A protein surface that mixes exposed hydrophobic side chains with charged ones poses two problems at once: a binder has to cover the greasy part without leaving nearby charges stranded from water. The site considered here, on a methyltransferase domain-containing protein from Shewanellaceae, was such a surface, and the binder was an antibody Fv. All structures and effects on binding described below were computed, not measured.

Target sequence: MHHCLVCHGHARYFYQDKKRSYFNCTACGFICSDPNTHLPQSVFKQRLGNEKMKLQAKHATFISTVITEFQKQQAQCLRILNYGYPLDGDLMDKIIGFGHLFFQFNPFDEVDSKMLKQKYDVIINYRVLEHFANPKRDWLLQSRLLKQGGWVIVETQLLNDPAAFNSWHFINDATRISFYQAQTLNYLAELCELSEVFNNGTLIVLKKN

Starting antibody: VH: EVQLQESGPSLVKPSQTLSLTCSVTGDSVTSNLWSWIRKFPGNKLEYMGYINVKGVTRYHPSLKSRISITRDTSKNQYYLQLNSVTTEDTATYYCARYPSSYWGQGTSVTVSS VL: DIVLTQSPATLSVTPGDSVSLSCRASQSEPSYYHWYQQKSHESPRLLIKYLTYRESGIPSRFSGSGSGTDFTLSINSVETEDFGMYFCQQMSERGSTFGGGTKLEIK

Modelled complex:
């Protein structure tokens, strides 16, 4: 593993625990686990689904909060995409109650490409970045799906201090294969022609130029 | 557990205003899209409009000049007002939560002189 | 306005047959698509929402599919309780419309 999956720069061996080896890009700060230690695809899908089902209510609350902030700013009828693990139909009903169009695309189980043939005002990434096997592809895809002046909204946890990586509880989850620092997001935003509007390390708001 | 019931007149004269009430139990009129739909003779359904969580309404374009949907959160009710009715407004009127099987029983309204 | 055209207008079948009901949109754009059943003297019953999500309590013999402008409700092994009217509905930023309906009747 000598190439960064984000910027194609040099990735150096960084850390190893009992289960996985990790490589850190010297240019953009992206950290990924060794592909040889990734879960088999069927196991990955099952474990990811089980964990994301536990988060359904928090995920829906996050989206409702985002929608409420956009309604204060006079957005009438927005086209909104959940990019990640899908919410169930009952939670979709609640989100639709705000009067926007809400769509879902699951990048981990791509059986329906209909959502990819249309453009969106807002794309939401809720606790999903660390699961992307090809983050460059997922970010460029989202940029292509955005309308001009559209928004990418991310809820995640950035690595603030690389020296604390070995004690960071997120590395205990084998479905988390990619880890991001602020400089990684800066690179991805520039690549995708997005401007950062807000970033507190857990909520990141980007706007397409 | 969610129940909706329409109430209002069964007969309205042309040029008058049709006013219907939807009483909701088991859910709040501020929690979803709350709709009015009508079914014409001949089984044609028309989506008339809705009121959303924030009280914002949207109406079928052909009705926009004469329709009003409002609500009273203290009574947990929402209302349809359709002005200047004609015989073409004769239909069964439903209130419904969108999208769901939670529809009222329907109220038949005839517009006739 | 997005016009939904349902075909056929009437579909005559024997219990046990498998059938598909067609709904075609006049324009290709992002919309929600739903399927309802309405029996005589009853309010509409939601079968499928958001194209493929079967509503709670709906038998597994009902399924929804589609792409582009063509959408289908499938009923695998029709039962006698399934006879009645079927409507598709869409919701988009242009508003909501229903199809003209398909009557499913015994042959």
């Amino acid at each position: 593993m000598h190439h960064c999956l984000v910027c194609h720069g040099h990735a150096r061996y960084f850390y190893q625990d009992k289960k996985r080896s990790y490589f850190n890009c010297t240019a953009c700060g992206f950290i990924c686990s060794d592909p040889n230690t990734h879960l088999p695809q069927s196991v990955f899908k099952q474990r990811l689904g089980n964990e994301k089902m536990k988060l359904q209510a928090k995920h829906a609350t996050f989206i409702s909060t985002v929608i409420t902030e956009f309604q204060k700013q006079q957005a009438q009828c927005l086209r909104i995409l959940n990019y990640g693990y899908p919410l169930d139909g009952d939670l979709m009903d609640k989100i639709i109650g705000f009067g926007h169009l809400f769509f879902q695309f699951n990048p981990f189980d791509e059986v329906d490409s209909k959502m990819l043939k249309q453009k969106y005002d807002v794309i939401i990434n809720y606790r999903v970045l660390e699961h992307f096997a090809n983050p460059k592809r997922d970010w460029l895809l989202q940029s292509r799906l955005l309308k001009q002046g559209g928004w990418v909204i991310v809820e995640t946890q950035l690595l603030n201090d690389p020296a604390a990586f070995n004690s960071w509880h997120f590395i205990n989850d084998a479905t988390r294969i990619s880890f991001y620092q602020a400089q990684t997001l800066n690179y991805l935003a520039e690549l995708c022609e997005l401007s950062e509007v807000f970033n507190n390390g857990t909520l990141i708001v980007l706007k397409k130029n | 557990e969610v129940q909706l019931q329409e109430s209002g007149p069964s007969l309205v004269k042309p040029s008058q205003t049709l006013s219907l009430t939807c009483s909701v139990t088991g859910d709040s009129v501020t929690s979803n899209l709350w709709s009015w739909i009508r079914k014409f003779p001949g089984n044609k359904l028309e989506y008339m409009g809705y009121i959303n969580v924030k009280g914002v309404t949207r109406y079928h374009p052909s009705l926009k000049s004469r329709i009003s949907i409002t609500r009273d959160t203290s009574k947990n009710q929402y209302y349809l007002q359709l002005n200047s009715v004609t015989t073409e407004d004769t239909a069964t009127y439903y209130c419904a939560r969108y999208p769901s099987s939670y529809w009222g029983q329907g109220t038949s309204v005839t517009v006739s002189s | 306005d997005i016009v939904l055209t349902q075909s056929p207008a009437t579909l005559s079948v024997t219990p046990g047959d498998s059938v598909s009901l067609s709904c075609r949109a006049s324009q290709s754009e992002p919309s929600y698509y739903h399927w309802y059943q309405q029996k005589s003297h009853e309010s509409p019953r939601l079968l499928i929402k958001y194209l493929t999500y079967r509503e709670s309590g709906i038998p597994s013999r009902f399924s929804g599919s589609g792409s582009g402008t063509d959408f289908t409700l499938s009923i695998n092994s029709v039962e006698t309780e399934d006879f009645g009217m079927y409507f598709c509905q869409q919701m988009s930023e242009r508003g909501s419309t229903f199809g003209g309906g398909t009557k499913l009747e015994i042959k």

Residues are numbered sequentially along each chain, without an antibody numbering scheme, and antibody residues are marked VH or VL. In the starting model, VH lay against Ile96, Gly97 and Phe98 at the end of a target helix. VL reached that helix's Asp90 and Asp93, along with strand residues Arg79 and Leu101 to Phe103. Each mutant was compared with the baseline, the best design up to that point.

Changing framework residue VL Lys49 to Arg was predicted to be deleterious. The lysine packed against target Gly89 and formed salt bridges with Asp90 and Asp93. Arginine kept these and added a hydrogen bond to the Gly89 backbone, so the contacts did not explain the loss. Lysine was retained.

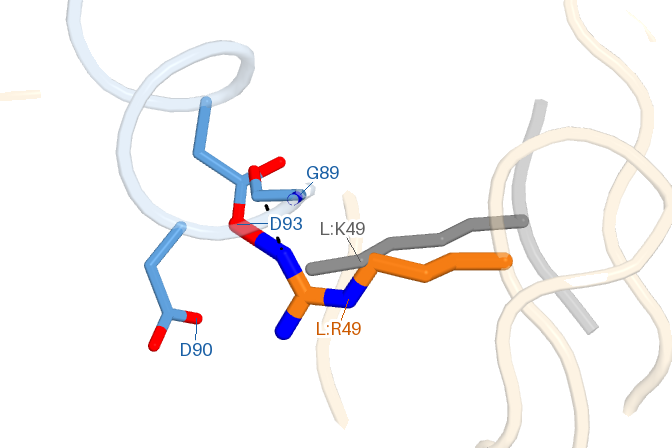
VL Lys49 to Arg, with the old side chain in gray, the new one in orange, and target Gly89, Asp90 and Asp93 in blue. Throughout, dashed lines are the polar contacts of just the one model drawn; only those that persist from model to model count as bonds in the text.

Combining VH Val53 to Trp with VL Tyr32 to Phe gave a large predicted loss. In CDR-H2, Val53 had packed on target Gly97 and Phe98, with a backbone-to-backbone hydrogen bond to Gly97. In CDR-L1, Tyr32 had touched Ile96, Leu101 and Phe102 and hydrogen-bonded to the Phe102 backbone. The mutant could not be placed reliably on the target. Tryptophan may have been too bulky for so close an approach, but neither substitution was tested alone, and both were dropped.

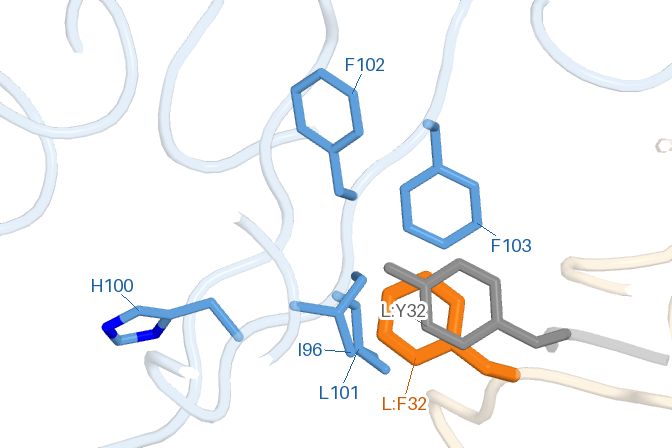
VL Tyr32 to Phe, shown with target Ile96 and His100 to Phe103.

VH Val56 to Gly was expected to enhance affinity. Neither residue made a persistent target contact from this CDR-H2 position, so any benefit was presumably indirect. Glycine permits backbone angles that valine disfavors and may have let the loop settle more comfortably. This mutant became the baseline.

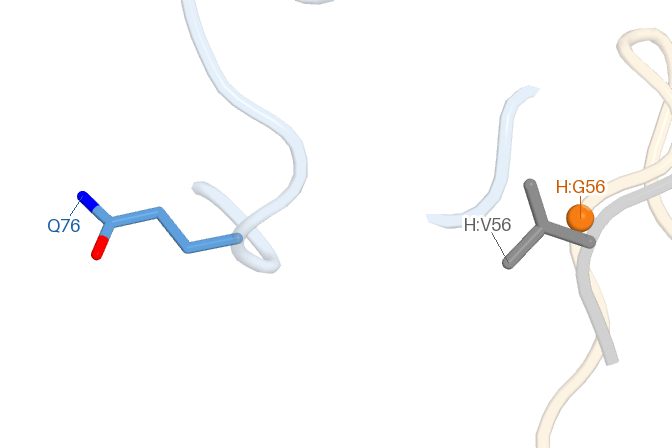
VH Val56 to Gly, shown with target Gln76.

With VL Tyr50 to Ala, predicted binding was weaker. This CDR-L2 tyrosine had lain across target Gly89, Met92, Asp93 and Ile96 and hydrogen-bonded to Asp93, serving both the nonpolar and polar parts of the helix. Alanine only grazed Met92. Contacts shifted elsewhere too, including loss of the salt bridge from VL Lys49 to target Asp90. A methyl group was probably too short for this position, and tyrosine stayed.

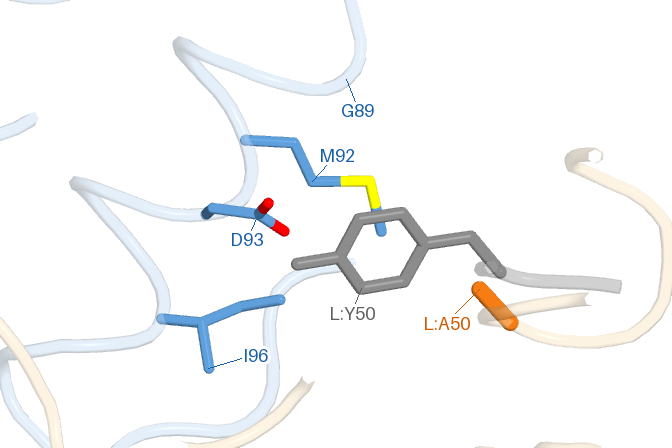
VL Tyr50 to Ala, shown with target Gly89, Met92, Asp93 and Ile96.

VH Pro99 to Phe was expected to reduce affinity sharply. The CDR-H3 proline rested on target Asp93, whereas phenylalanine packed on Ile96. Meanwhile VH Leu33 lost its contact with Ile96, and VH Lys54 its contact with Phe98. The large ring may have displaced its neighbors, or the short loop may have needed proline's rigidity. The substitution was discarded.

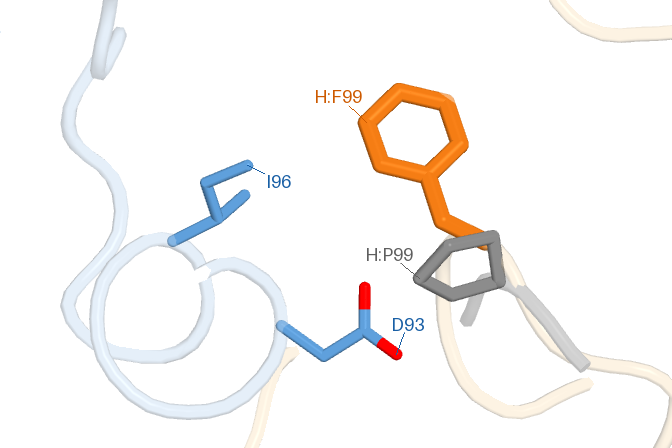
VH Pro99 to Phe, shown with target Asp93 and Ile96.

Together, VL Ser31 to Gly and VL Tyr53 to His produced a predicted gain. Position 31, in CDR-L1, only brushed target Phe103 before and after. In CDR-L2, Tyr53 had packed on Asp88 and Gly89, while histidine had no lasting contact. The hydrogen bond from VH Asn52 to the target Phe98 backbone also disappeared. These changes offered no clear reason for the gain, and neither substitution could be credited alone. Both entered the baseline.

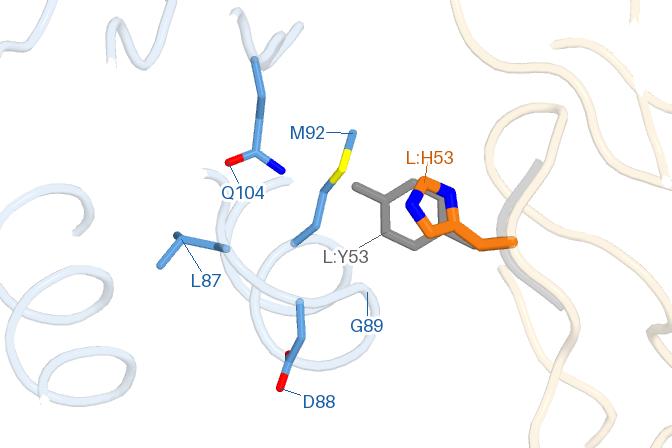
VL Tyr53 to His, shown with target Leu87, Asp88, Gly89, Met92 and Gln104.

For VH Pro99 to Tyr, predicted binding was far weaker. Proline's contact with target Asp93 gave way to a model with no dependable binding arrangement. Two aromatic residues had now fared badly here, suggesting that the position needed compactness, a constrained backbone or both. Proline remained.

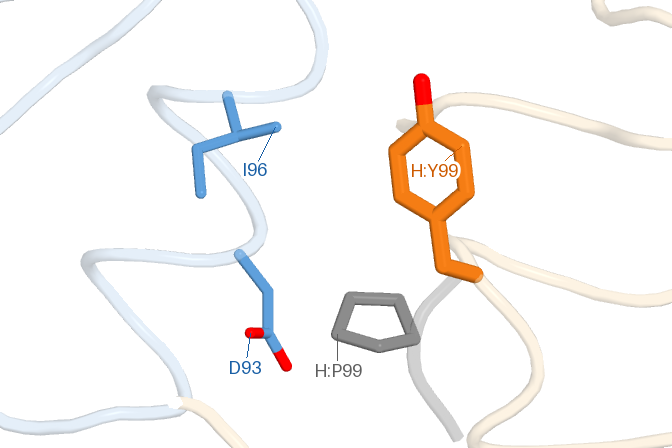
VH Pro99 to Tyr, laid onto the earlier design's pose, with target Asp93 and Ile96.

VL Ser92 to Lys was predicted to be strongly deleterious. Both residues made only glancing contact with target Leu101 from CDR-L3, and neighboring VL Glu93 gained a contact with Cys77. Placing a positive charge near a hydrophobic residue might have been costly, but the contacts did not account for so large a loss. Serine was kept.

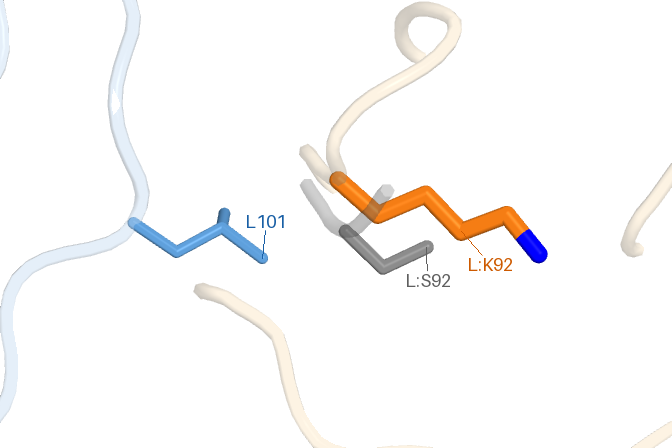
VL Ser92 to Lys, shown with target Leu101.

Predicted binding was stronger after changing VH Asn32 to Tyr. The CDR-H1 asparagine had scarcely reached target Asp93, Lys94 and Gly97, whereas tyrosine packed against Asp93 and Lys94. Charged residues also have nonpolar methylene groups, and a broad ring can cover these while leaving the charged tips in water. That plausibly explained the gain, and the mutant became the baseline.

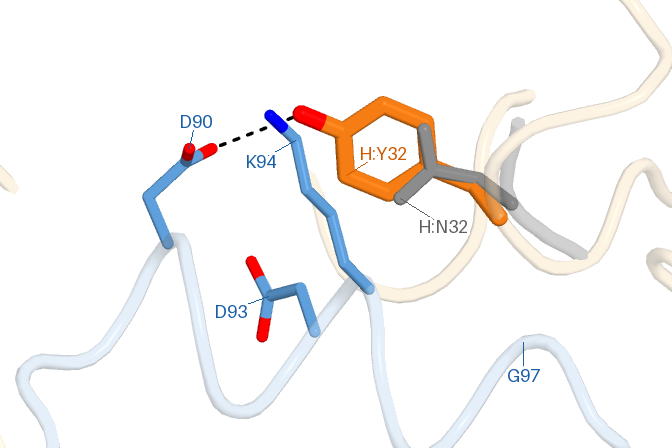
VH Asn32 to Tyr, shown with target Asp90, Asp93, Lys94 and Gly97.

VL Glu93 to Trp brought a predicted loss. The CDR-L3 glutamate formed a salt bridge with target Arg79 and packed on Leu101, while tryptophan merely skimmed Cys77 and Leu101. The extra hydrophobic surface apparently found too little to cover to repay the lost charge pair, so glutamate stayed.

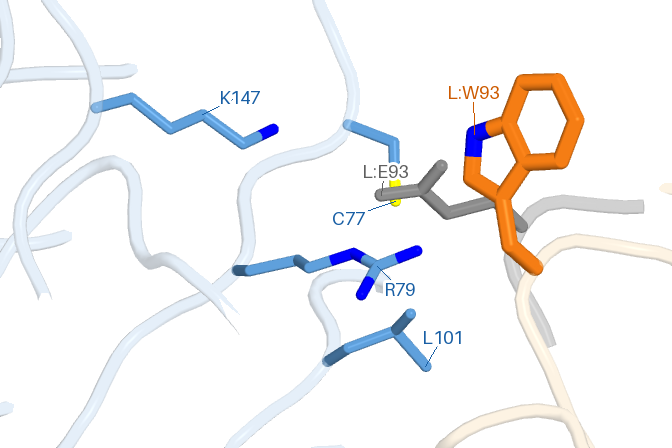
VL Glu93 to Trp, shown with target Cys77, Arg79, Leu101 and Lys147.

Pairing VH Lys54 to Phe with VL Leu51 to Ala was predicted to be neutral. In CDR-H2, phenylalanine kept the lysine's packing on target Thr68 and Phe98 and extended it to Ile67 and Gln71. In CDR-L2, alanine gave up the leucine's contact with Lys114. The effects may have canceled, or both may have been small. The baseline was unchanged.

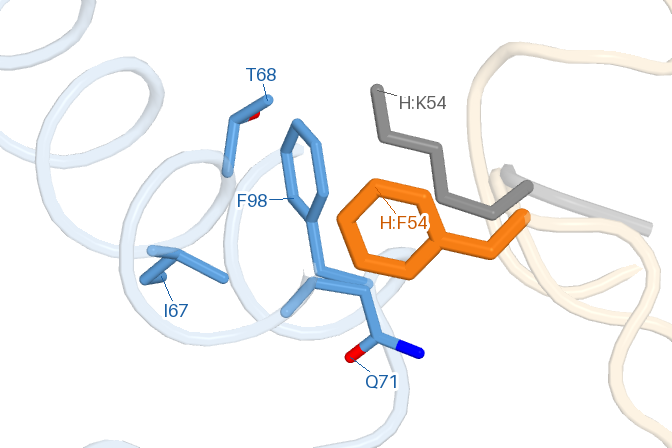
VH Lys54 to Phe, shown with target Ile67, Thr68, Gln71 and Phe98.

VH Tyr32 to Lys was expected to reduce affinity. Lysine still packed on target Asp93 and Lys94, but formed no salt bridge with the aspartate. A flexible, positive side chain beside Lys94 was probably a poorer cover than a flat ring, consistent with tyrosine's earlier advantage over asparagine. Tyrosine was retained.

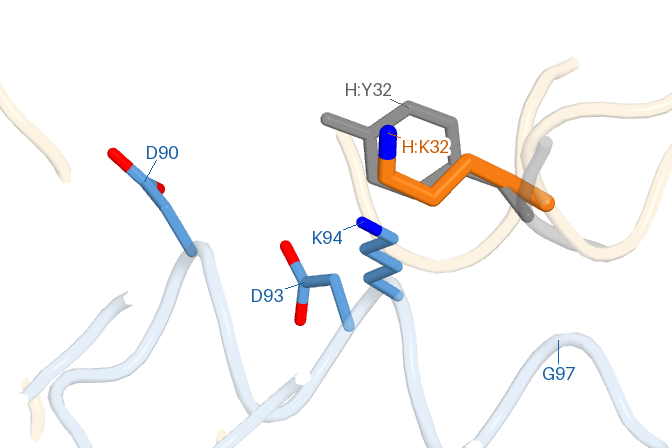
VH Tyr32 to Lys, shown with target Asp90, Asp93, Lys94 and Gly97.

VL Tyr32 to Ile left predicted binding about the same. Isoleucine lost the contacts with target Met92 and Phe102, including the backbone hydrogen bond, but held Ile96 and Leu101 and reached Phe103. New hydrogen bonds from VL Pro30 to target Arg79 and from VL Tyr50 to the Asp93 backbone may have compensated. The substitution was not adopted.

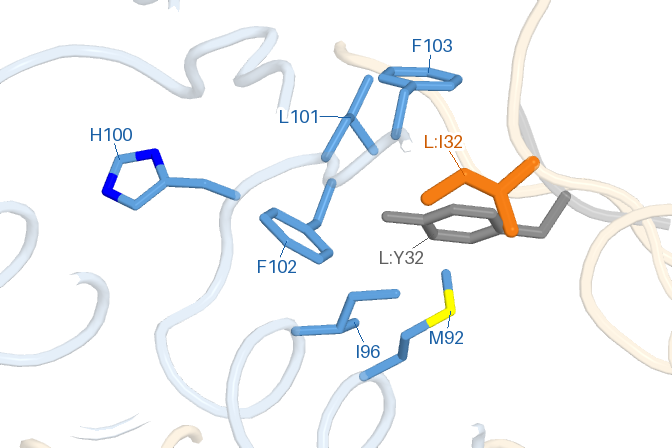
VL Tyr32 to Ile, shown with target Met92, Ile96 and His100 to Phe103.

No clear predicted change followed VL Tyr50 to Lys combined with VL Leu51 to Asp. Lys50 kept the contact with target Met92, lost Ile96 and replaced the hydrogen bond to Asp93 with a salt bridge. Asp51 formed a salt bridge with Lys114, where leucine had packed. Exposed charge pairs must compete with water, which may be why they only matched the contacts they replaced. Neither substitution was carried forward.

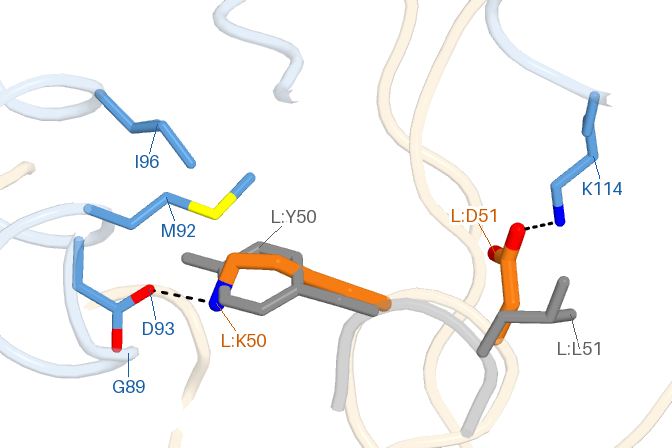
VL Tyr50 to Lys and VL Leu51 to Asp, shown with target Gly89, Met92, Asp93, Ile96 and Lys114.

VH Lys54 to Tyr was predicted to be neutral. Lysine had packed on target Thr68 and Phe98; tyrosine hydrogen-bonded to Thr68 and packed on Gln71 and Phe98. As in the phenylalanine-containing mutant, a ring brought no evident advantage, suggesting that lysine's aliphatic stem was enough. Lysine stayed.

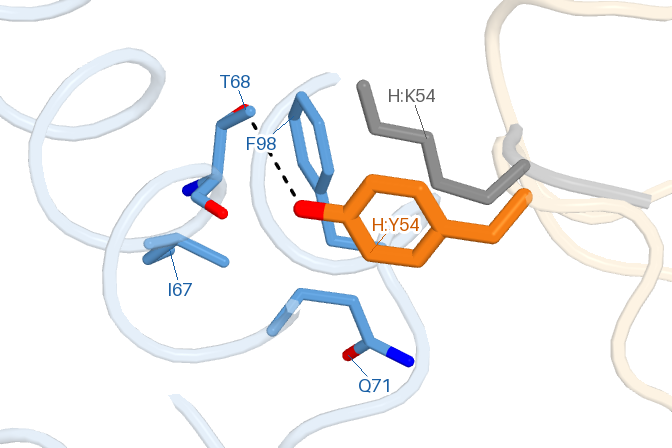
VH Lys54 to Tyr, shown with target Ile67, Thr68, Gln71 and Phe98.

Changing VL Tyr32 to Asp made little difference to predicted binding. Aspartate gave up the tyrosine's packing and hydrogen bond and made only faint contact with target Ile96 and Phe102, while VL Tyr50 again gained a hydrogen bond to the Asp93 backbone. The contacts did not readily explain this tolerance, and the baseline stood. In hindsight, VH Trp53 was the likelier cause of the loss in the early double mutant, though that was on a different baseline.

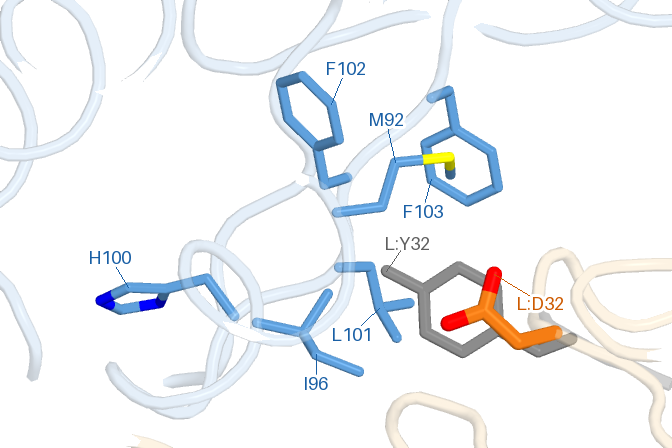
VL Tyr32 to Asp, shown with target Met92, Ile96 and His100 to Phe103.

The best design overall carried VH Asn32 to Tyr, VH Val56 to Gly, VL Ser31 to Gly and VL Tyr53 to His. Its predicted binding was far stronger than that of the starting antibody, and its interface was modelled with confidence.

Final antibody: VH: EVQLQESGPSLVKPSQTLSLTCSVTGDSVTSYLWSWIRKFPGNKLEYMGYINVKGGTRYHPSLKSRISITRDTSKNQYYLQLNSVTTEDTATYYCARYPSSYWGQGTSVTVSS VL: DIVLTQSPATLSVTPGDSVSLSCRASQSEPGYYHWYQQKSHESPRLLIKYLTHRESGIPSRFSGSGSGTDFTLSINSVETEDFGMYFCQQMSERGSTFGGGTKLEIK

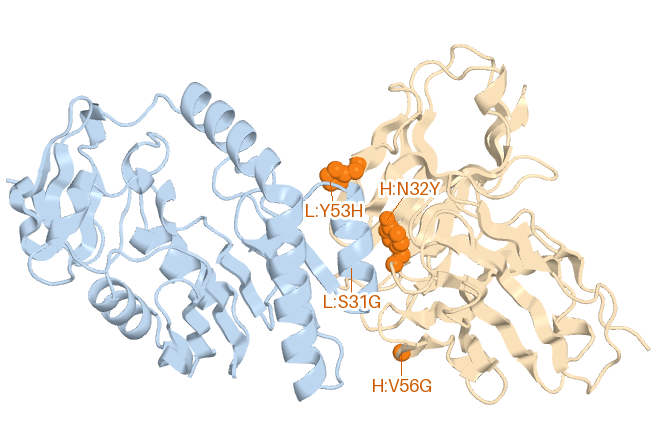
The final complex, with the target in pale blue, the antibody in pale orange and the side chains that differ from the start as orange spheres.

For this target, the predictions favored close coverage of the helix from Gly89 to Phe98. Around target Asp93, that meant an aromatic ring at VH 32, proline at VH 99, lysine over arginine at VL 49, and a VL 50 side chain long enough to reach both Met92 and Asp93, such as tyrosine. VH Tyr98 on Ile96 and VH Val53 against Gly97 and Phe98 completed the modelled core, while an acidic VL 93 suited target Arg79. Glycine was favored at VH 56, as was the VL Gly31 and His53 pair, despite little direct contact. VH 54 and VL 32 tolerated quite different side chains.

The predictions argued against aromatics at VH 99, lysine at VH 32 or VL 92, alanine at VL 50, tryptophan at VL 93 and, less certainly, tryptophan at VH 53. An added hydrogen bond or salt bridge was not in itself enough to improve predicted binding.